# Mutating an antibody Fv against biotin carboxyl carrier protein

The target is the biotin carboxyl carrier protein of acetyl-CoA carboxylase from Lactobacillaceae, the component that carries biotin between the enzyme's active sites. The modelled site spans strands and loops, mixing aliphatic side chains with charged ones.

Target sequence: MEIKKIESLIKLFSGSDLYRLELEEKDVKVVLERQKSTTALGIEHSARKKHVTSQEETAKKIDETKIRVTAPLVGTLYLSPEPDKPSFVKVKDRVKKGQTIAIIEAMKMMNEVKAPADGTIAAVLVENATVVEYDQVLFKIEN

Starting Fv: VH: QVQLVQSGAEVKKPGASVKVSCKAFGYTFTDYLIHWVRQAPGQGLEWVGWIYPEEDNTNYAQKFQGRVTMTRDTSISTAYMELSRLRSDDTAVYYCARYSSPDRGLDIWGQGTMVTVSS VL: DIQMTQSPSSVSASVGDRVTIACRASESVSNYLNWYQQRPGKAPQLLIYAASNLESGVPSRFSGSGSGTDFTLTINSLQPEDFATYYCQQHYKAPSTFGGGTKLEIK

Predicted starting complex, target first:
Amino acid sequence: MEIKKIESLIKLFSGSDLYRLELEEKDVKVVLERQKSTTALGIEHSARKKHVTSQEETAKKIDETKIRVTAPLVGTLYLSPEPDKPSFVKVKDRVKKGQTIAIIEAMKMMNEVKAPADGTIAAVLVENATVVEYDQVLFKIEN
Amino acid sequence: QVQLVQSGAEVKKPGASVKVSCKAFGYTFTDYLIHWVRQAPGQGLEWVGWIYPEEDNTNYAQKFQGRVTMTRDTSISTAYMELSRLRSDDTAVYYCARYSSPDRGLDIWGQGTMVTVSS
Amino acid sequence: DIQMTQSPSSVSASVGDRVTIACRASESVSNYLNWYQQRPGKAPQLLIYAASNLESGVPSRFSGSGSGTDFTLTINSLQPEDFATYYCQQHYKAPSTFGGGTKLEIK
């Protein structure tokens, strides 16, 4: 493994939220690891890095005046069920838990984005037909 | 009430950079996208890109990719657009505008910032 | 990208006239079509959203119609303050795009 490849891995790791990166080739094993905070890492077991756990993140969202609705997967977001149809929701619309408010197309599969709680649409934070990333904020809902 | 207030006019030489500010008043800054649109003298409107202030998500027009950077400071409800490696054809009024919702689009516009690029 | 074509590029008219401005999209934009008014030396202002809805404070002499690819802005009984440039915009599919504008001049 060339030194420049290792340097590139270090730059990638430093610019990411990963706590640990492990790469193994025939003759070489590279392990990059950040020193963790006991509070943050003790709760964040898997998946996407945040400064808080999934449970703490959920509690924090419940305690806020507005609930964030995030993308469950990478894909192209659509605000309408079909091109010539009205959007699922508009700002100030009342929604119920489980109500479809957007669709994300990934791998030719349509995935519904559903309201996680009853409330009023306070914000729409994405344009139609935009590629969205995992956990990107799409909507805010308020009680 | 609800308004966007932009920084003042700038005169730059080719190859320099410019950073335009857009301060939001009267609404929750982190609940809306901010778009940037420019208008060359005597010309139409050209979309530059947008930023979502809370998460620093951006989307740039391909024409500006690699030269434009959109940032923000949520503590002062201010969005920024920086354009680097300026050319004379970057001379324009640069507007920020709030994206209100899918059905309303750009409902509130800043007053514009004239950026002049000349030798 | 979705191209927006406005016609005419300019029109001369008198106070009291009726003016019609057309906007055509290169592919369907549903009703994600806005109209903006830009007075000389001023920023654009939202006039009509969702193809046909008047923004708050916009006089009823303005109307918008159309859906899909063909849209029309109509101004009935022109007033002196209506002499401006008008732009259509689609925001159905990123990147958002504008028409080339229609300059409405006093005759």

Every structure and binding outcome here is a computational prediction, and none comes from an assay. Numbering runs sequentially along each chain rather than following an antibody scheme, and binder residues are labelled VH or VL.

At the start, acidic residues in CDR-H1 and CDR-H2 pair with target Lys66, Arg68 and Lys140, while loops from both chains cover the target stretch from Val124 to Ala129. Each variant is compared with the working design, meaning the best one so far.

## VL H91Y

VL His91, in CDR-L3, only grazes target Glu127. With tyrosine there, predicted affinity falls, so the histidine stays. The variant cannot be placed reliably on the target, and the idea that the larger ring crowds this spot is only a guess.

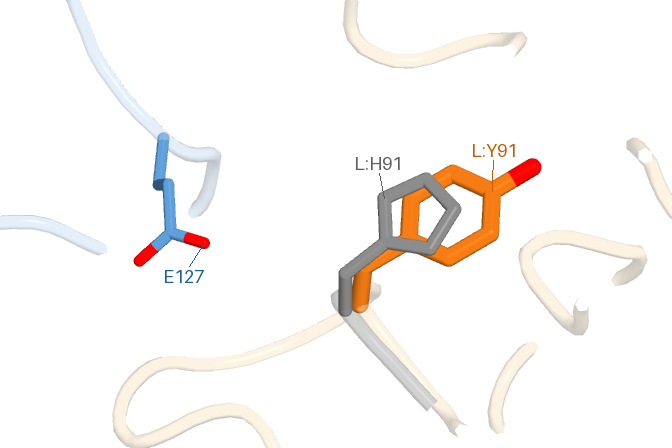
VL H91Y is overlaid on the earlier pose near target Glu127, with the old side chain gray, the new one orange and the target blue. The close-ups each come from a single predicted structure, whose polar contacts are dashed; some don't hold up in repeat predictions, and the text doesn't count them.

## VH D56G

VH Asp56, in CDR-H2, has no lasting contact with the target. Predicted affinity rises with glycine, and this variant becomes the working design. The glycine makes no consistent contact either, so contacts do not explain the gain. It may let the loop adopt a more suitable shape, or ease repulsion beside VH Glu54 and Glu55.

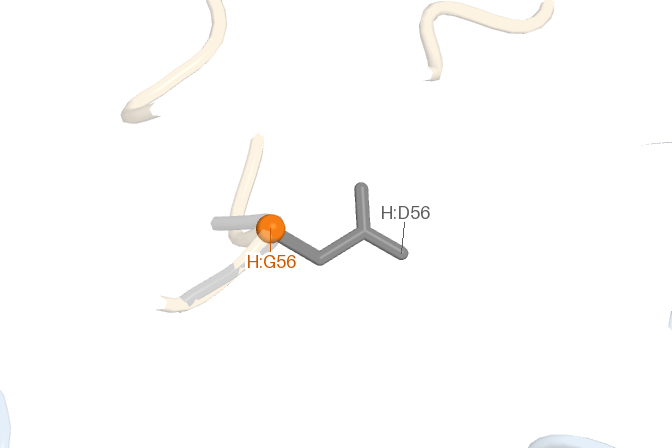
VH D56G is shown with the old binder overlaid on the new pose and no target residue near enough to draw.

## VH H35R and VH P102Y

VH His35 in CDR-H1 brushes target Glu127, and VH Pro102 in CDR-H3 rests against target Leu79 and Val124. When they become arginine and tyrosine, predicted affinity falls sharply, and neither is kept. No dependable binding pose emerges. Both replacements add bulk and could obstruct the approach, but this variant cannot separate their effects.

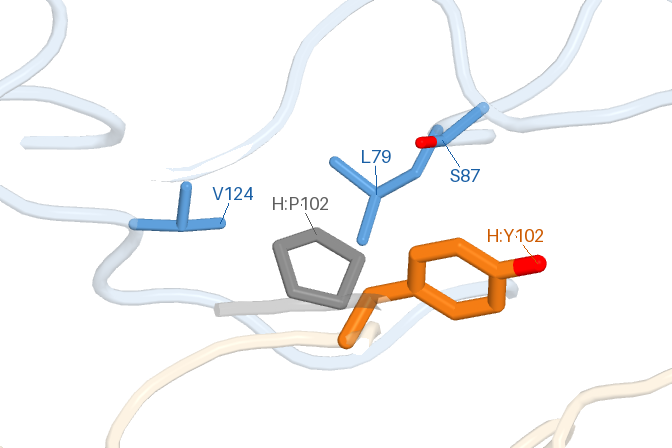
VH P102Y is shown with target Leu79, Ser87 and Val124.

## VH Y99S

The ring of VH Tyr99, in CDR-H3, lies against target Glu127. Trimming it to serine makes predicted affinity rise, and the mutation joins VH D56G in the working design.

The serine has no regular target partner, but the pose shifts. New hydrogen bonds link VH Tyr52 to target Lys140, VH Asn59 to target Glu127, and the backbone of VH Ser100 to that of target Val124. In exchange, the backbone hydrogen bonds from VH Thr30 to target Lys140 and from VL Tyr92 to target Asn128 disappear, and VH Pro102 leaves target Leu79. Removing the ring probably lets the surrounding loops settle into a better fit.

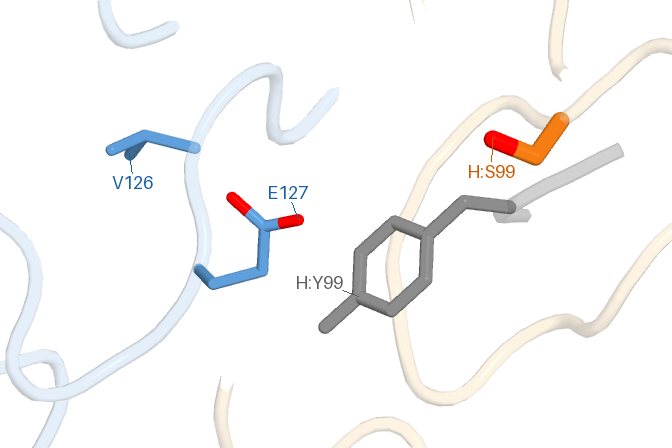
VH Y99S is shown with target Val126 and Glu127.

## VL Y92S

VL Tyr92 in CDR-L3 leans on target Asn128. Predicted affinity falls steeply with serine, so the tyrosine is retained. The resulting pose is too uncertain to read, but the ring plausibly supplies a contact surface that serine cannot replace.

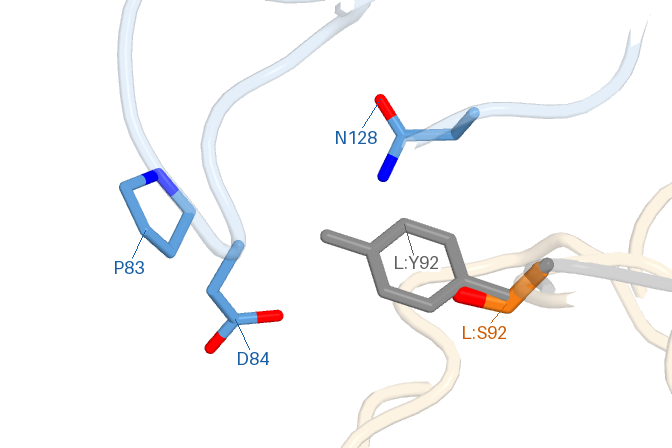
VL Y92S is overlaid on the earlier pose, with target Pro83, Asp84 and Asn128.

## VH S101E

VH Ser101 in CDR-H3 sits against target Val124. Glutamate brings a large fall in predicted affinity and is dropped. The model finds no convincing placement. A longer, charged side chain may fit poorly beside valine, which offers a carboxylate nothing in return for shedding water.

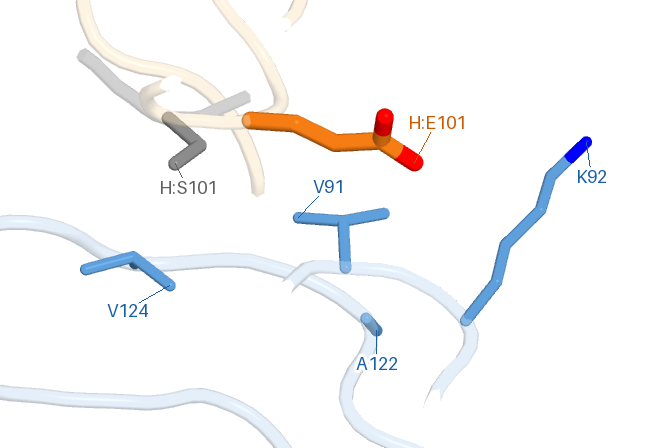
VH S101E is overlaid on the earlier pose, with target Val91, Lys92, Ala122 and Val124.

## VH E55H and VL H91R

VH Glu55 in CDR-H2 forms a salt bridge with target Arg68 and contacts target Val137. VL His91 now lies against target Glu127 and hydrogen-bonds to it. With histidine and arginine in their respective places, predicted affinity falls far below that of the working design, which stands.

VL Arg91 does form a salt bridge with target Glu127, but VH His55 loses the Arg68 pairing and only skims target Gln136 and Val137. The pose moves, bringing VH Thr28, Asp31 and Glu54 to target Asp63, Ala123 and Arg68, respectively. Hydrogen bonds are lost from VH Trp50 and Asn59 to target Glu127, and from VH Tyr52 to target Lys140. The new charge pairs apparently cannot offset the disrupted network, though neither mutation can be blamed alone.

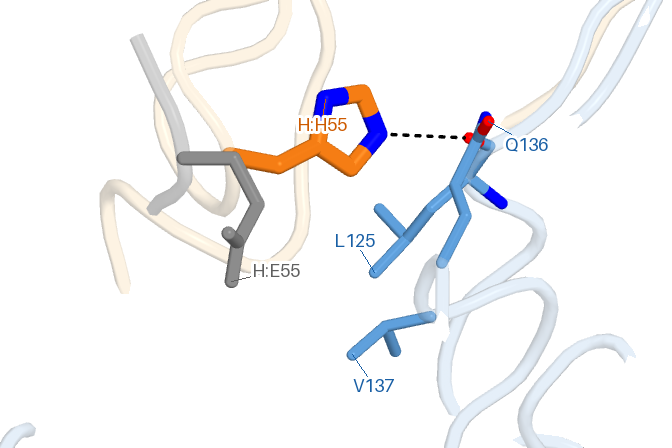
VH E55H is shown with the old binder overlaid on the new pose, beside target Leu125, Gln136 and Val137.

## VH P102R

In the working design, VH Pro102 nestles against target Val124 and Glu127. On a change to arginine, predicted affinity falls heavily, and proline stays. Despite the nearby negative charge, no trustworthy pose results. Proline's compact shape and backbone restraint may matter more here than charge complementarity.

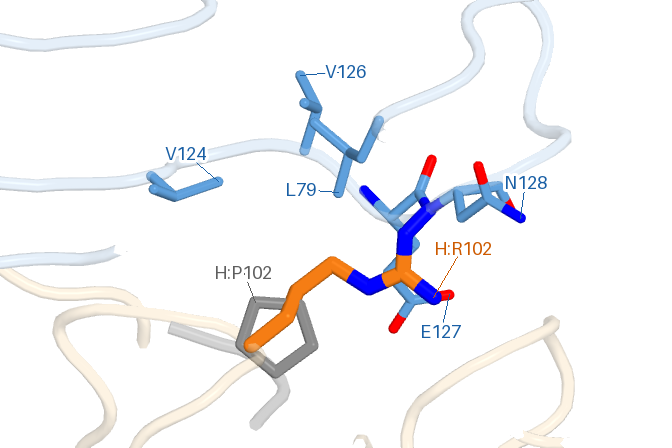
VH P102R is shown with target Leu79, Val124, Val126, Glu127 and Asn128.

## VH T30Q and VL A94G

VH Thr30 in CDR-H1 has marginal contact with target Lys140, while VL Ala94 in CDR-L3 abuts target Glu127. Glutamine and glycine together make predicted affinity fall sharply, and both are discarded. Their contacts cannot be assigned with confidence. Glycine removes a contacting methyl group and may loosen the loop, but the glutamine could also contribute.

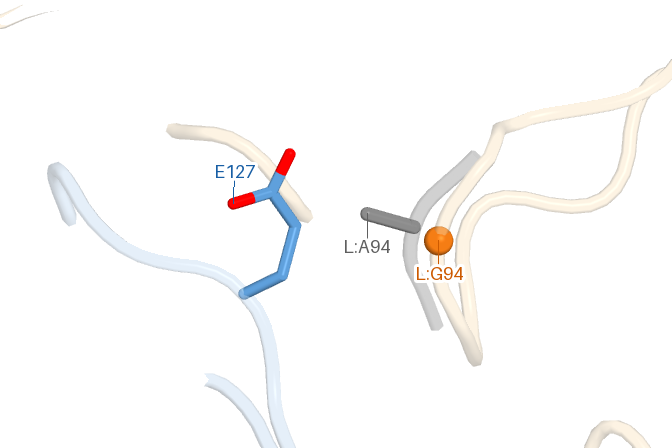
VL A94G is overlaid on the earlier pose beside target Glu127.

## VH W50Y

VH Trp50 in CDR-H2 presses against target Glu127 and hydrogen-bonds to it. Predicted affinity falls a long way with tyrosine, so tryptophan remains.

Tyrosine preserves both kinds of contact, and the differences appear elsewhere. The salt bridge to target Arg68 passes from VH Glu55 to VH Glu54, and VH Glu55 gains a hydrogen bond to the backbone of target Val137. VL Tyr92 and Lys93 lose their packing with target Asn128 and Ala129. The larger indole may help position the target so that both chains reach it.

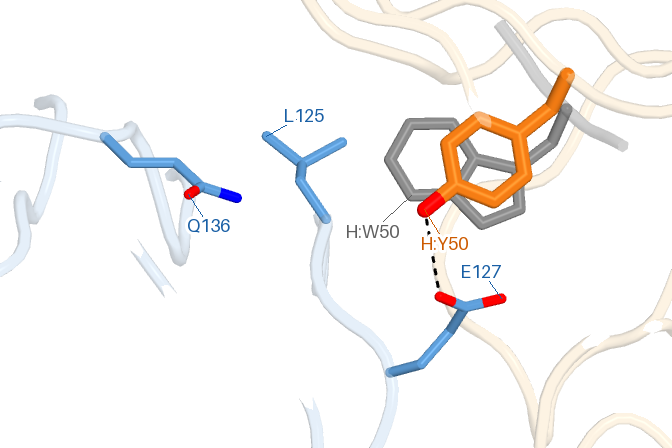
VH W50Y is shown with target Leu125, Glu127 and Gln136.

## VH P102S and VL K93Y

Serine replaces VH Pro102, which contacts target Val124 and Glu127, and tyrosine replaces VL Lys93, which meets target Ala129 from CDR-L3. The result is a large fall in predicted affinity, leaving the working design unchanged.

VH Ser102 hydrogen-bonds to the backbone of target Val124 and Val126, VL Tyr93 covers target Asn128 and Ala129, and VH Ser101 reaches target Ala123. These gains do not explain the outcome. Losing proline's rigidity might cost more than the hydrogen bonds return, although the tyrosine's share is unknown.

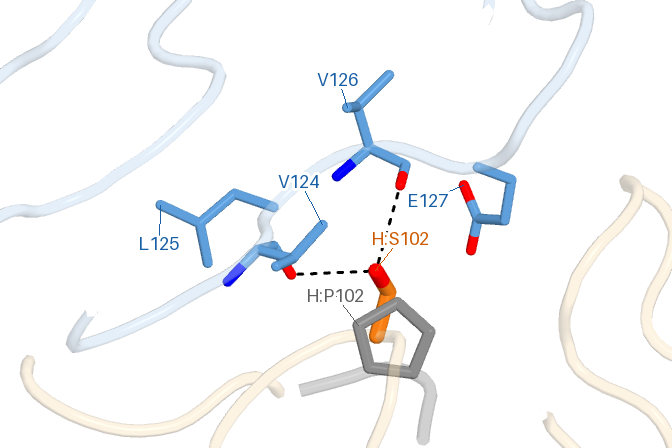
VH P102S is shown with the old binder overlaid on the new pose, beside target Val124, Leu125, Val126 and Glu127.

## VH E54D and VL Y32D

VH Glu54 in CDR-H2 makes a salt bridge with target Lys140, and VL Tyr32 in CDR-L1 lightly touches target Leu79 and Ser87. With aspartate at both positions, predicted affinity falls steeply, and the pair is rejected. The binding geometry is unresolved. The shorter acid may reach the lysine poorly, or exchanging the VL ring for a charge may be costly.

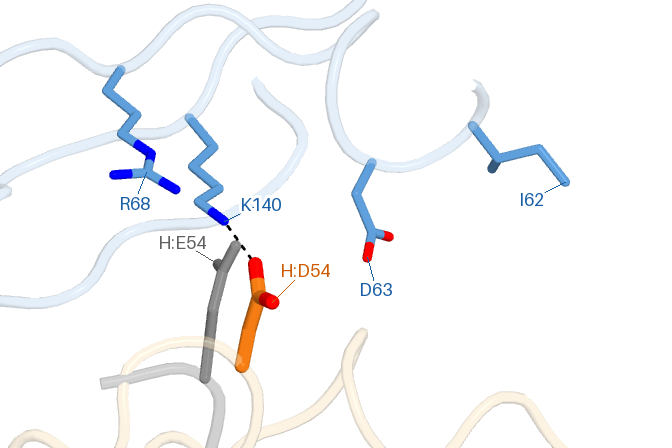
VH E54D is shown with target Ile62, Asp63, Arg68 and Lys140.

## VH P102Y

Tyrosine now replaces VH Pro102, next to target Val124 and Glu127, with no accompanying mutation. Predicted affinity falls by a wide margin, so proline is kept. No credible pose is found, but this time the loss belongs to the tyrosine alone. Together with the arginine and serine variants, it suggests that this position needs proline's particular geometry.

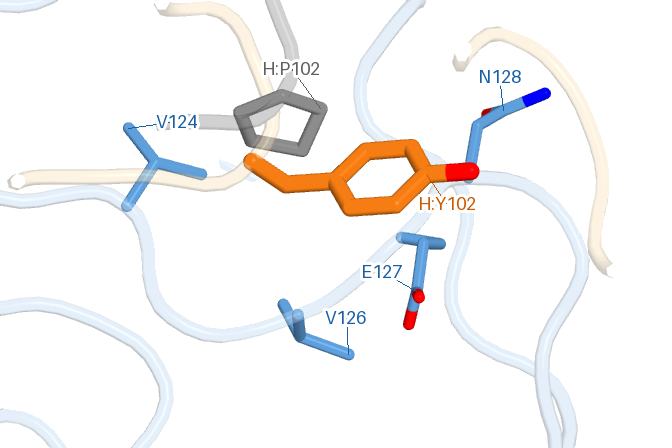
VH P102Y is overlaid on the earlier pose, with target Val124, Val126, Glu127 and Asn128.

## VH D31Q and VL A94K

VH Asp31 in CDR-H1 forms salt bridges with target Lys66 and Lys140, and VL Ala94 borders target Glu127. Swapping in glutamine and lysine causes predicted affinity to fall sharply, and neither is carried forward. The complex is too uncertain to interpret. Neutral glutamine cannot keep the salt bridges, and lysine may be awkward to accommodate even beside an acid, so either could be responsible.

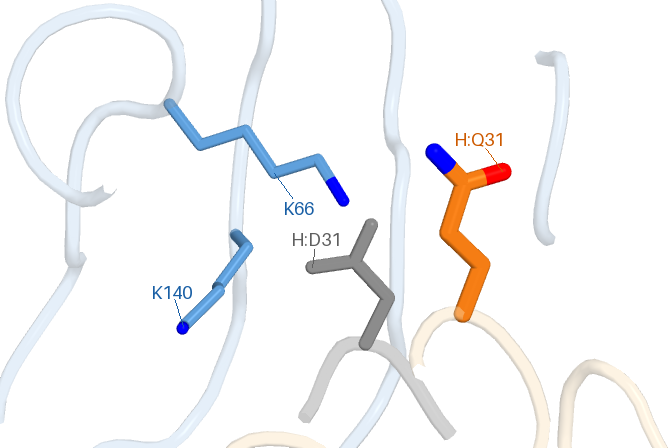
VH D31Q is shown with target Lys66 and Lys140.

## VH L106F and VL A94L

VH Leu106 in CDR-H3 has no persistent target contact, whereas VL Ala94 touches target Glu127. With phenylalanine and leucine, predicted affinity rises, and both enter the working design.

VH Phe106 still lacks a regular target partner, VL Leu94 keeps the Glu127 contact, and VH Asn59 loses its hydrogen bond to that glutamate. Leucine may fit the glutamate's methylene groups more snugly, or phenylalanine may support CDR-H3 from within. Neither is tested alone, so the credit goes to the pair.

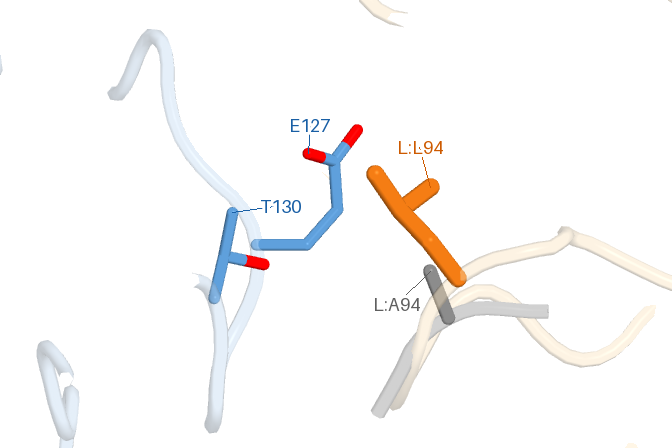
VL A94L is shown with target Glu127 and Thr130.

## The resulting design and what the predictions favor

The best design overall carries VH D56G, Y99S and L106F with VL A94L. Its predicted affinity is far above that of the start, and its interface is modelled with confidence.

Final Fv: VH: QVQLVQSGAEVKKPGASVKVSCKAFGYTFTDYLIHWVRQAPGQGLEWVGWIYPEEGNTNYAQKFQGRVTMTRDTSISTAYMELSRLRSDDTAVYYCARSSSPDRGFDIWGQGTMVTVSS VL: DIQMTQSPSSVSASVGDRVTIACRASESVSNYLNWYQQRPGKAPQLLIYAASNLESGVPSRFSGSGSGTDFTLTINSLQPEDFATYYCQQHYKLPSTFGGGTKLEIK

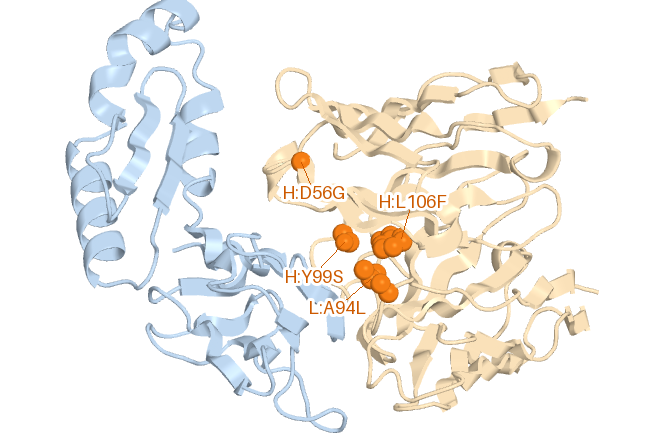
The whole final complex is shown with the target pale blue, the binder pale orange and side chains that differ from the start as orange spheres.

The predictions favor acids facing the target's basic patch: VH Asp31 for Lys66 and Lys140, VH Glu54 for Arg68 and Lys140, and VH Glu55 for Arg68. Nearby, VH Leu33 and Tyr52 provide nonpolar cover for target Leu125, and the tyrosine also hydrogen-bonds to target Lys140.

Around target Glu127, they favor close packing and hydrogen bonds from VH Trp50 and VL His91, with aliphatic VL Leu94 alongside. Every variant adding arginine or lysine there fares worse, though most also carry another mutation. Target Asn128 is best served by the ring of VL Tyr92.

In CDR-H3, the preference is for small serines at VH 99 and 101 and proline at VH 102, with the backbone of VH Ser100 pairing with target Val124. The predictions argue against adding bulk or charge to that segment, shrinking VH Trp50 or VL Tyr92 and, less certainly, altering the acids that meet the basic patch.